# Fitting a minibinder to a charged surface on a Lactobacillus helveticus integrase

This site on the tyrosine-type recombinase/integrase of Lactobacillus helveticus posed an awkward chemical problem. Acidic and basic side chains sat close together on helices and loops, with nonpolar groups scattered among them. A binder had to cover that surface while compensating polar groups for the water they lost. All structures and binding effects described here were computed, and none were measured.

Target sequence: MADEVNQFLSTAKKYNERTFIYFSILASTGMRKCEALGLEWKDIEFDKQRIFIQRTTAYGENNKYITQLPKGNKRRYVPLDDHLAVELKHYRTDLSDKLFHTANGDFLRPSKPDQWKKVIYANEPDLKQITIHGLRHTFATLLNQAGINPKDVAQILGHTKVNMTLDVYTHSTIQGREKARAEINKLF

Starting minibinder, 68 residues: MAELRRRTRALFEKNEVSPSMQRRLRATYYRKAGGDAARAERMLRALVEEKGAYHRANGTAPLSDDDD

The predicted pose of the binder on its target:
């Protein structure tokens, strides 16, 4: 399960840096497809080893992709593992404040990650198939198997609707995120 | 800008930067450098040489056009 994901990622790295970065984010954070498409560099807190998920892309009026709050209005911090942090630093340019964007600086369509995946498999037809949704499921399974508290796993994934104060968020989730980050570092 | 194109031609060719990406990088970094071609070249060289080494190690172009 983790081996299949790592095989896909090492293959993607050979073919396309943007594809590799996008799927690495999904695999090591469990965030949703359109949450990752909505990432901006300001969301990546390298010094605090976390990513702030605060927006998702959505199809708006006039055939434009806009941002909105994540599903269930769940803004959240997720752990940033050491390997992804190194790769993000190499990936970064000054071309845009967005991690993923068109040449004109607009958000990408939700179909783009599926197209990127198809290109990888066209070049490596014997590679074991993965799905975008399956990456999030695999992430959740791996954290549960590593003994991460199910409540912390659910918070990281954004499953529970909770009206949290900053203090509650700070105490309970920091410890769980650090333990999760340590386990993620072992997998990648 | 003509000077920046001349200064960076060999850099982009060596590192297999696509023509459309060359235009985007030159436009962006020329503006960030305040129209100073030598400063823009230094910024671009630092970025493109690092990415070129990465791509040669992994067999892909360092700065592909991502037009959609």
């Amino acid at each position: 399960m983790a081996d299949e994901v790592n095989q896909f990622l090492s293959t993607a790295k050979k073919y396309n840096e943007r594809t590799f970065i996008y799927f690495s984010i999904l695999a090591s954070t469990g965030m949703r497809k359109c949450e990752a498409l909505g990432l901006e560099w300001k969301d990546i807190e390298f010094d605090k080893q976390r990513i702030f998920i605060q927006r998702t892309t959505a199809y708006g009026e006039n055939n434009k992709y806009i941002t909105q709050l994540p599903k269930g209005n769940k803004r959240r911090y997720v752990p940033l593992d050491d390997h992804l942090a190194v790769e993000l630093k190499h990936y970064r340019t000054d071309l845009s404040d967005k991690l993923f964007h068109t040449a004109n600086g607009d958000f990408l369509r939700p179909s783009k990650p599926d197209q990127w995946k198809k290109v990888i498999y066209a070049n490596e037809p014997d590679l074991k198939q993965i799905t975008i949704h399956g990456l999030r499921h695999t992430f959740a399974t791996l954290l549960n198997q590593a003994g991460i508290n199910p409540k912390d796993v659910a918070q990281i994934l954004g499953h529970t609707k909770v009206n949290m104060t900053l203090d509650v968020y700070t105490h309970s989730t920091i410890q769980g995120r650090e333990k999760a980050r340590a386990e993620i570092n072992k997998l990648f | 800008m003509a000077e920046l194109r001349r200064r960076t031609r060999a850099l982009f060719e060596k590192n297999e930067v696509s023509p459309s990406m060359q235009r985007r990088l030159r436009a962006t970094y020329y503006r960030k450098a305040g129209g100073d071609a030598a400063r823009a070249e230094r910024m671009l060289r630092a970025l493109v040489e690092e990415k070129g080494a990465y791509h040669r190690a992994n067999g892909t172009a360092p700065l592909s056009d991502d037009d959609d």

In the starting model, binder helix 2 lay against target Asp94 and Leu95, helix 3 reached target Glu17, Glu87 and His90, and the tail met target Arg18. Below, residues belong to the binder unless marked as the target's, and "the template" means the best design at that point.

## 1. Tyr54 to Phe

Should Tyr54 become Phe, the prediction ran, recognition of the target would deteriorate. This helix 3 tyrosine had rested against target Lys13 and hydrogen-bonded to target Glu87. The mutant could not be placed reliably, but since Phe lacks only the hydroxyl, losing that bond was the likely cost.

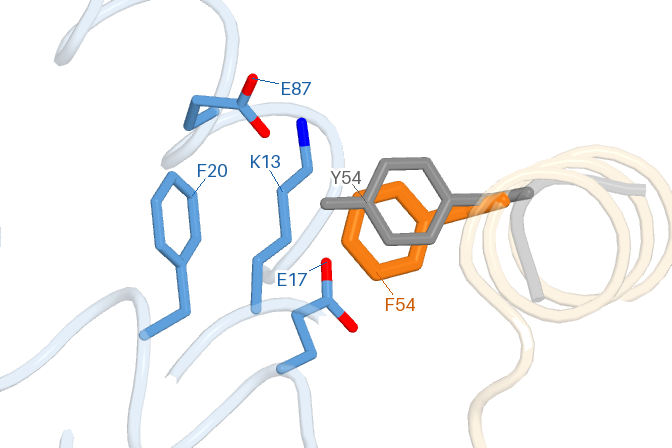
Tyr54 to Phe, with the old side chain in gray, the new one in orange, and target Lys13, Glu17, Phe20 and Glu87 in blue. These views use one predicted model apiece and draw its polar contacts as dashes; the text goes by what most predictions agree on, which may be fewer bonds.

## 2. Tyr54 to Phe, Asp67 to Leu

Incorporating Tyr54 to Phe with Asp67 to Leu was predicted to reduce affinity. Asp67, in the tail, had no stable partner, and the mutant's binding position was uncertain. A greasier tail apparently could not make up for the missing hydroxyl.

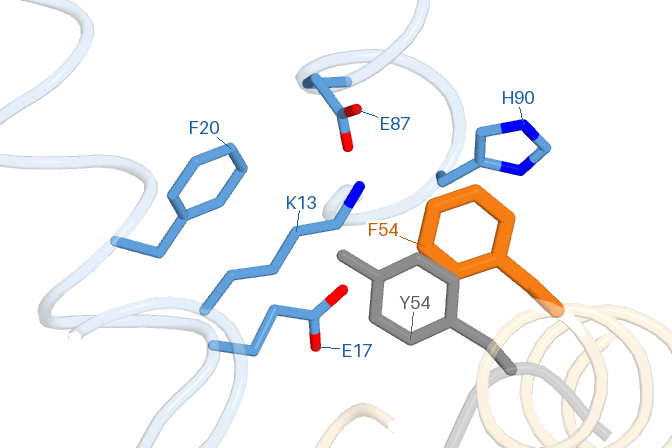
Tyr54 to Phe beside target Lys13, Glu87 and His90.

## 3. Tyr54 to Met

In silico, the Tyr54 to Met mutant's affinity fell far below the template's. No dependable arrangement emerged. Met gave up the ring as well as the hydroxyl, so the larger loss than with Phe suggested that a flat, rigid side chain also mattered.

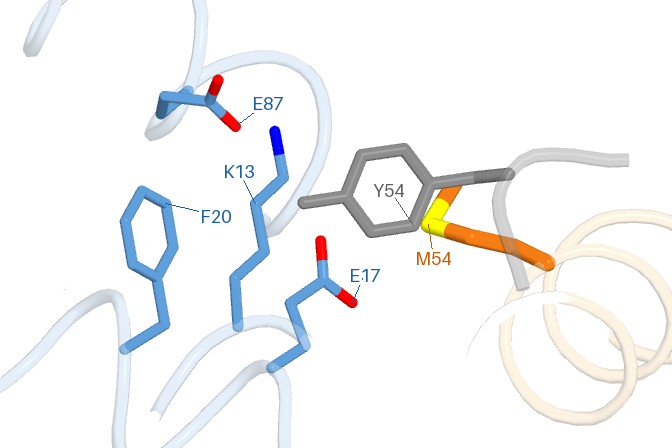
Tyr54 to Met near target Lys13, Phe20 and Glu87.

## 4. Lys51 to Arg

Were Lys51 replaced by Arg, recognition was expected to deteriorate. From helix 3, Lys51 formed a salt bridge with target Glu17 and hydrogen bonds to the backbone of target His90 and Tyr91. Arg kept all of these and added packing against target Tyr91, so the contacts did not explain the decline.

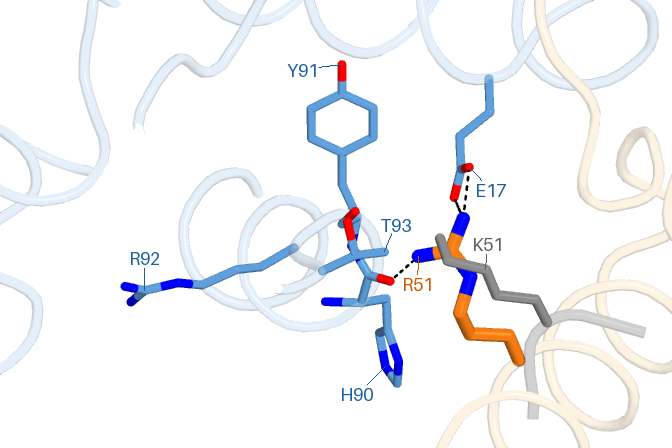
Lys51 to Arg among target Glu17, His90 and Tyr91.

## 5. Glu50 to Asp, Asp68 to Ser

Incorporating Glu50 to Asp and Asp68 to Ser reduced the computed affinity. Glu50 in helix 3 had hydrogen-bonded to target His90, while the terminal Asp68 only grazed target Thr102 and Lys112. The shorter Asp may have fallen short of the histidine, but the pose was unreliable and neither replacement was tested alone.

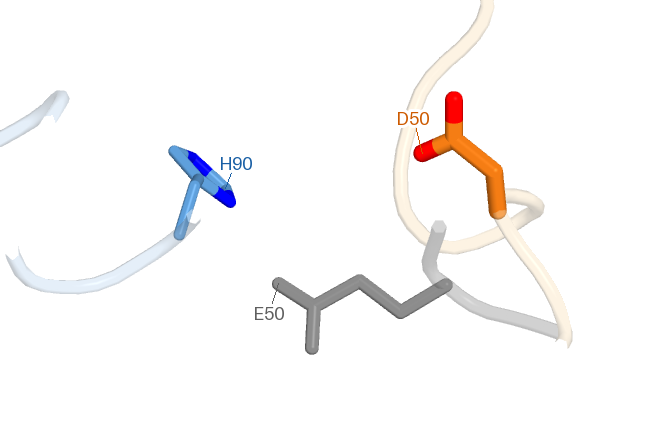
Glu50 to Asp near target His90, with the mutant overlaid on the template's pose.

## 6. Asp66 to Trp, Asp67 to Tyr

In silico, the mutant combining Asp66 to Trp and Asp67 to Tyr was about on par with the template in affinity. Asp66 had lain against target Arg18 in a salt bridge. Trp66 instead bonded to that arginine through its own backbone, hydrogen-bonded to target Glu17 and touched target Thr93. Tyr67 found new packing against target Leu95 and His101. These gains may simply have offset the lost ion pair, and the template was retained.

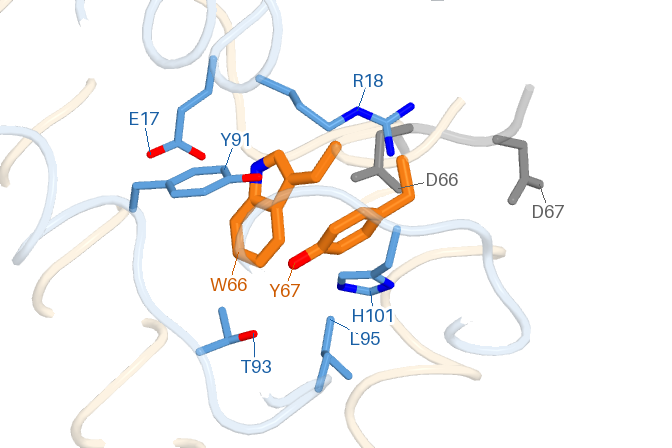
Asp66 to Trp and Asp67 to Tyr near target Glu17, Arg18, Leu95 and His101, with the old binder overlaid on the new pose.

## 7. Tyr29 to Trp, Tyr54 to Phe

Should Tyr29 become Trp and Tyr54 become Phe, recognition was predicted to deteriorate sharply. Tyr29 in helix 2 had leaned on target Asp94, hydrogen-bonding to both its side chain and its backbone. The mutant had no trustworthy pose. Because Phe54 alone had cost less, the bulkier Trp29, which lacks a hydroxyl, probably added to the damage.

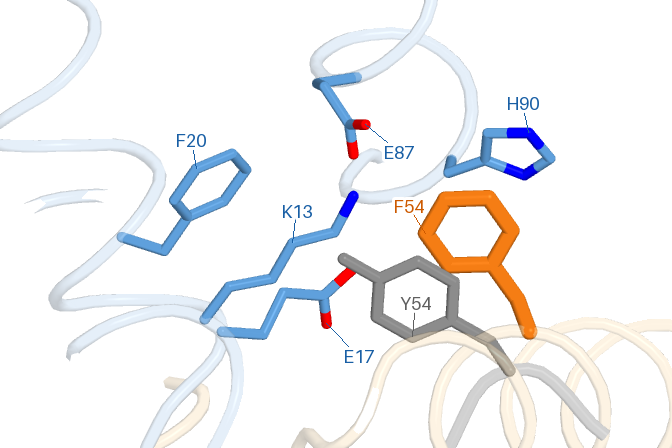
Tyr54 to Phe near target Lys13, Glu87 and His90, overlaid on the template's pose.

## 8. Tyr29 to Lys, Tyr54 to Leu

Incorporating Tyr29 to Lys and Tyr54 to Leu greatly reduced modelled affinity. The rings and hydroxyls that had faced target Asp94 and Glu87 were gone, and the docking became uncertain. Lys could in principle pair with the aspartate, but any such attraction failed to rescue this combination.

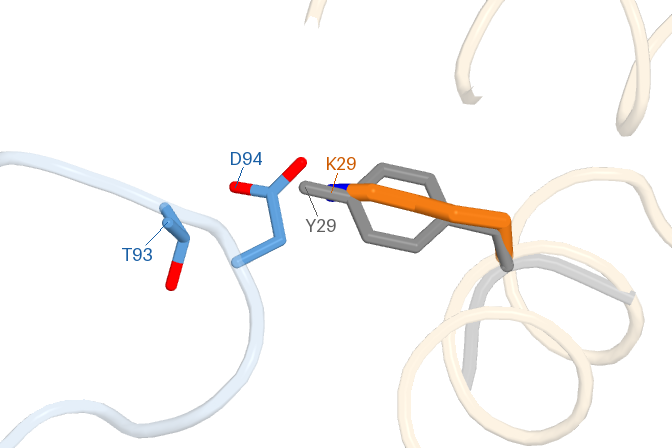
Tyr29 to Lys beside target Thr93 and Asp94, overlaid on the template's pose.

## 9. Arg24 to Gln, Leu63 to Glu

In silico, the mutant carrying Arg24 to Gln and Leu63 to Glu improved greatly in affinity, and it became the template. Gln24 in helix 2 packed against target Leu95 and Ala103, as Arg had. In the tail, Leu63 had lacked a steady partner, whereas Glu63 lay against target Arg18 and formed a salt bridge, despite the like charge of nearby target Glu17.

Helix 3 adjusted too. Tyr54 shifted its packing from target Lys13 to target Glu87, His55 gained a hydrogen bond to target Glu17, and the Asn58 backbone gained one to target Lys13. The new ion pair plausibly anchored the tail, although removing the charge at position 24 could also have helped.

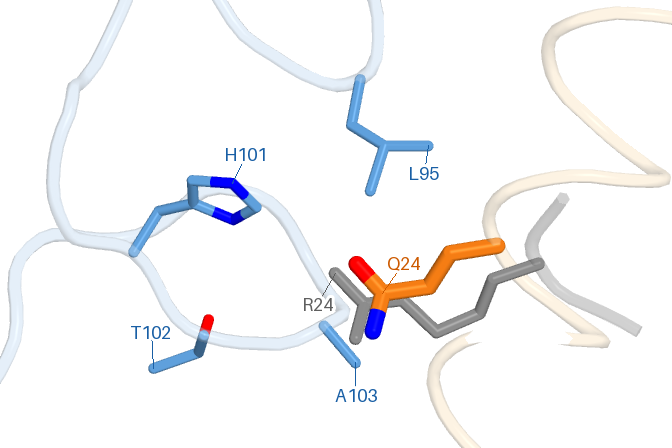
Arg24 to Gln beside target Leu95, His101 and Ala103.

## 10. Asn58 to Leu, Asp65 to Glu

Were Asn58 changed to Leu and Asp65 to Glu, recognition was expected to deteriorate severely. Asn58, late in helix 3, had reached target Lys13 through its backbone, and Asp65 in the tail had no lasting contact. With no reliable pose for the mutant, the contacts left the loss unexplained.

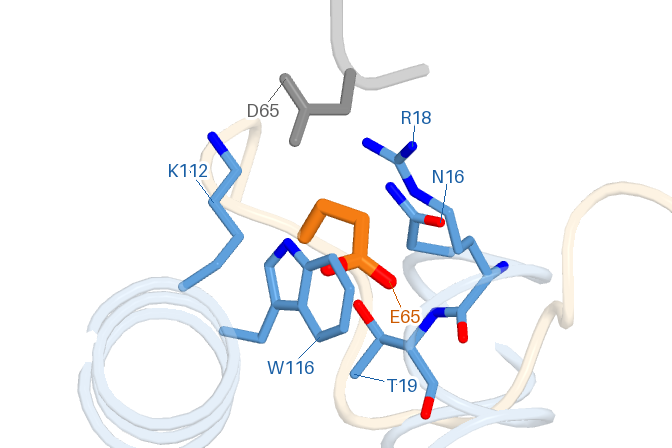
Asp65 to Glu near target Asn16, Arg18 and Lys112, overlaid on the template's pose.

## 11. Gln24 to Tyr, Asp68 to Ala

Incorporating Gln24 to Tyr and Asp68 to Ala cut predicted affinity steeply. Gln24 had fitted against target Leu95 and Ala103, while Asp68 merely brushed that alanine. The complex could not be modelled confidently. Crowding by the ring and loss of tail charge were both possible causes.

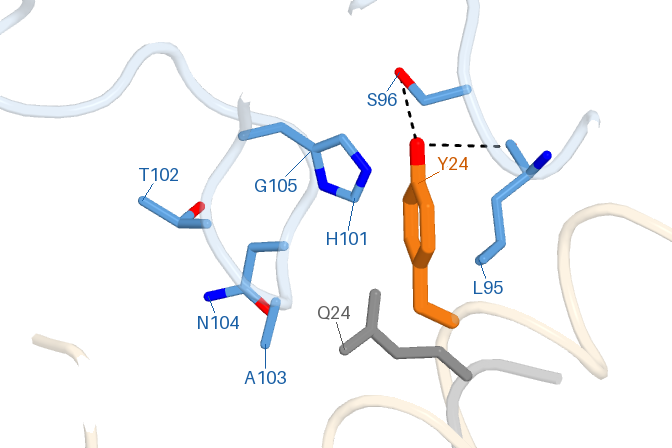
Gln24 to Tyr near target Leu95, His101 and Ala103.

## 12. Thr60 to Gln

In silico, the Thr60 to Gln mutant's affinity declined drastically relative to the template. Thr60, in the loop after helix 3, had nestled against target Lys13 and Glu17. Gln yielded no convincing pose, suggesting that a longer, flexible polar side chain could not reproduce that compact packing.

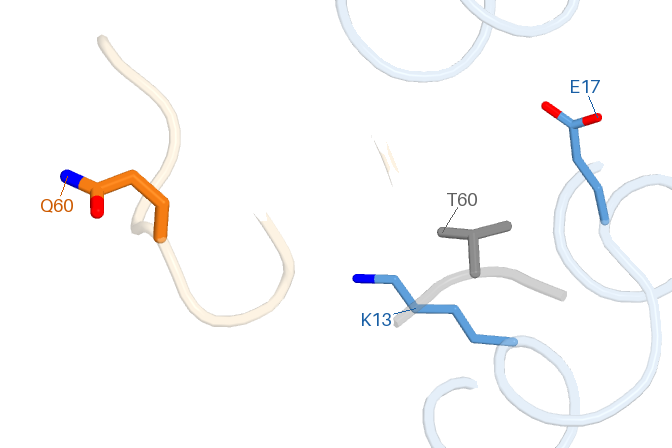
Thr60 to Gln beside target Lys13 and Glu17, overlaid on the template's pose.

## 13. Ala61 to Trp, Glu63 to Leu

Should Ala61 become Trp and Glu63 revert to Leu, recognition was predicted to worsen greatly. Ala61, in the tail, had made backbone-to-backbone hydrogen bonds with target Lys13 and Glu17. Trp kept its packing against target Lys14 and Tyr15 but traded those bonds for one to the backbone of target Lys14. Leu63 lost the salt bridge to target Arg18 and only skimmed target Thr93.

Elsewhere, Lys51 lost its salt bridge to target Glu17, Lys32 left target Asp94, and Tyr29 switched from that residue's backbone to that of target Thr93. A new bond from Lys51 to the backbone of target Arg92 evidently did not compensate. Either replacement could have caused the disruption.

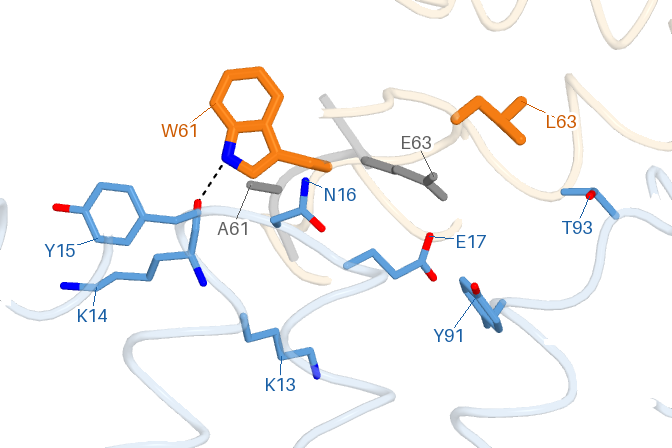
Ala61 to Trp and Glu63 to Leu near target Lys14, Tyr15, Glu17 and Thr93.

## 14. Leu47 to Ile, Asp68 to Glu

Incorporating Leu47 to Ile and Asp68 to Glu lowered computed affinity heavily. Leu47 in helix 3 had touched target Thr93, a contact that Ile failed to hold. Glu68 turned a glancing contact with target Ala103 into a hydrogen bond to its backbone. Lost packing perhaps outweighed a bond at the chain's end, though the effects were not separated.

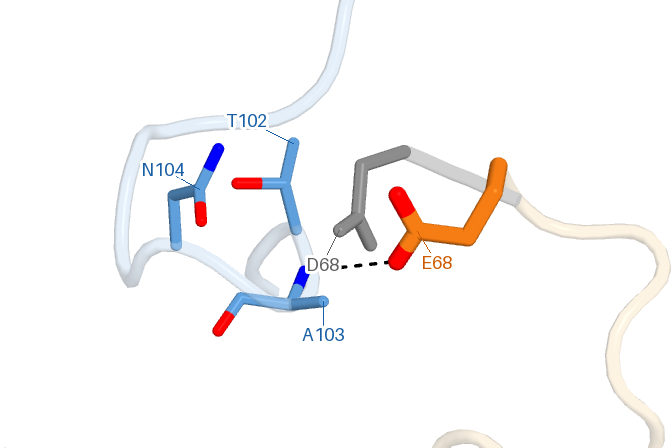
Asp68 to Glu beside target Thr102, Ala103 and Asn104.

## 15. Gln24 to Trp

In silico, the Gln24 to Trp mutant's affinity dropped far below the template's. Where Gln had fitted against target Leu95 and Ala103, Trp gave no credible placement. This single replacement echoed the Tyr24 mutant and suggested that the spot tolerated large rings poorly.

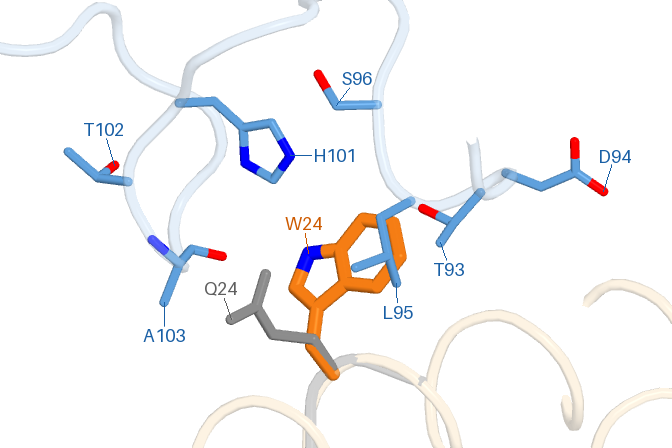
Gln24 to Trp near target Leu95, His101 and Ala103, overlaid on the template's pose.

## 16. Thr60 to Ile

Were Thr60 replaced by Ile, recognition was expected to improve, and this mutant became the template. Ile kept the packing against target Lys13 and Glu17, although the Asn58 backbone lost its bond to that lysine. Like Thr and unlike Gln, Ile is beta-branched, and its extra nonpolar surface probably suited the hydrocarbon stems of those charged residues.

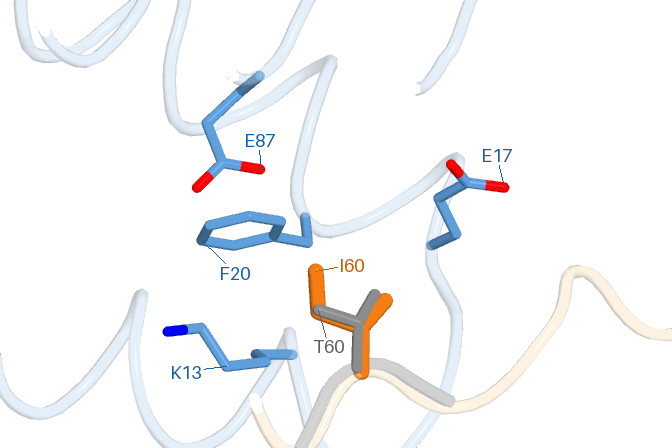
Thr60 to Ile beside target Lys13, Glu17 and Phe20.

## What this target wanted from a binder

The best design carried Arg24 to Gln, Thr60 to Ile and Leu63 to Glu. Its interface was confidently modelled, and its predicted binding was far better than the starting design's.

Final sequence: MAELRRRTRALFEKNEVSPSMQRQLRATYYRKAGGDAARAERMLRALVEEKGAYHRANGIAPESDDDD

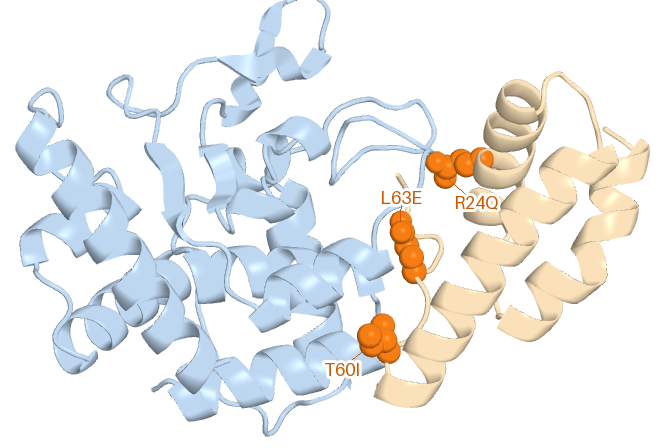
The final complex, with the target in pale blue, the binder in pale orange and the side chains changed from the start as orange spheres.

On helix 2, the predictions favored Met21, Gln24, Leu25 and Thr28 gathered around target Leu95, with Tyr29 bonding to target Asp94. On helix 3, they favored Leu47 against target Thr93, Lys51 linking target Glu17 to the backbone of target His90 and Tyr91, and Tyr54 offering both ring and hydroxyl to target Glu87. In the tail, they favored a branched nonpolar residue at 60, a small Ala61 with its backbone paired to the target, and an acid at 63 facing target Arg18, though the last two were never tested singly.

The predictions argued against large aromatics at 24, Arg at 51, Phe or Met at 54, and Gln at 60. Even conservative replacements could be costly, and added contacts did not reliably raise predicted affinity.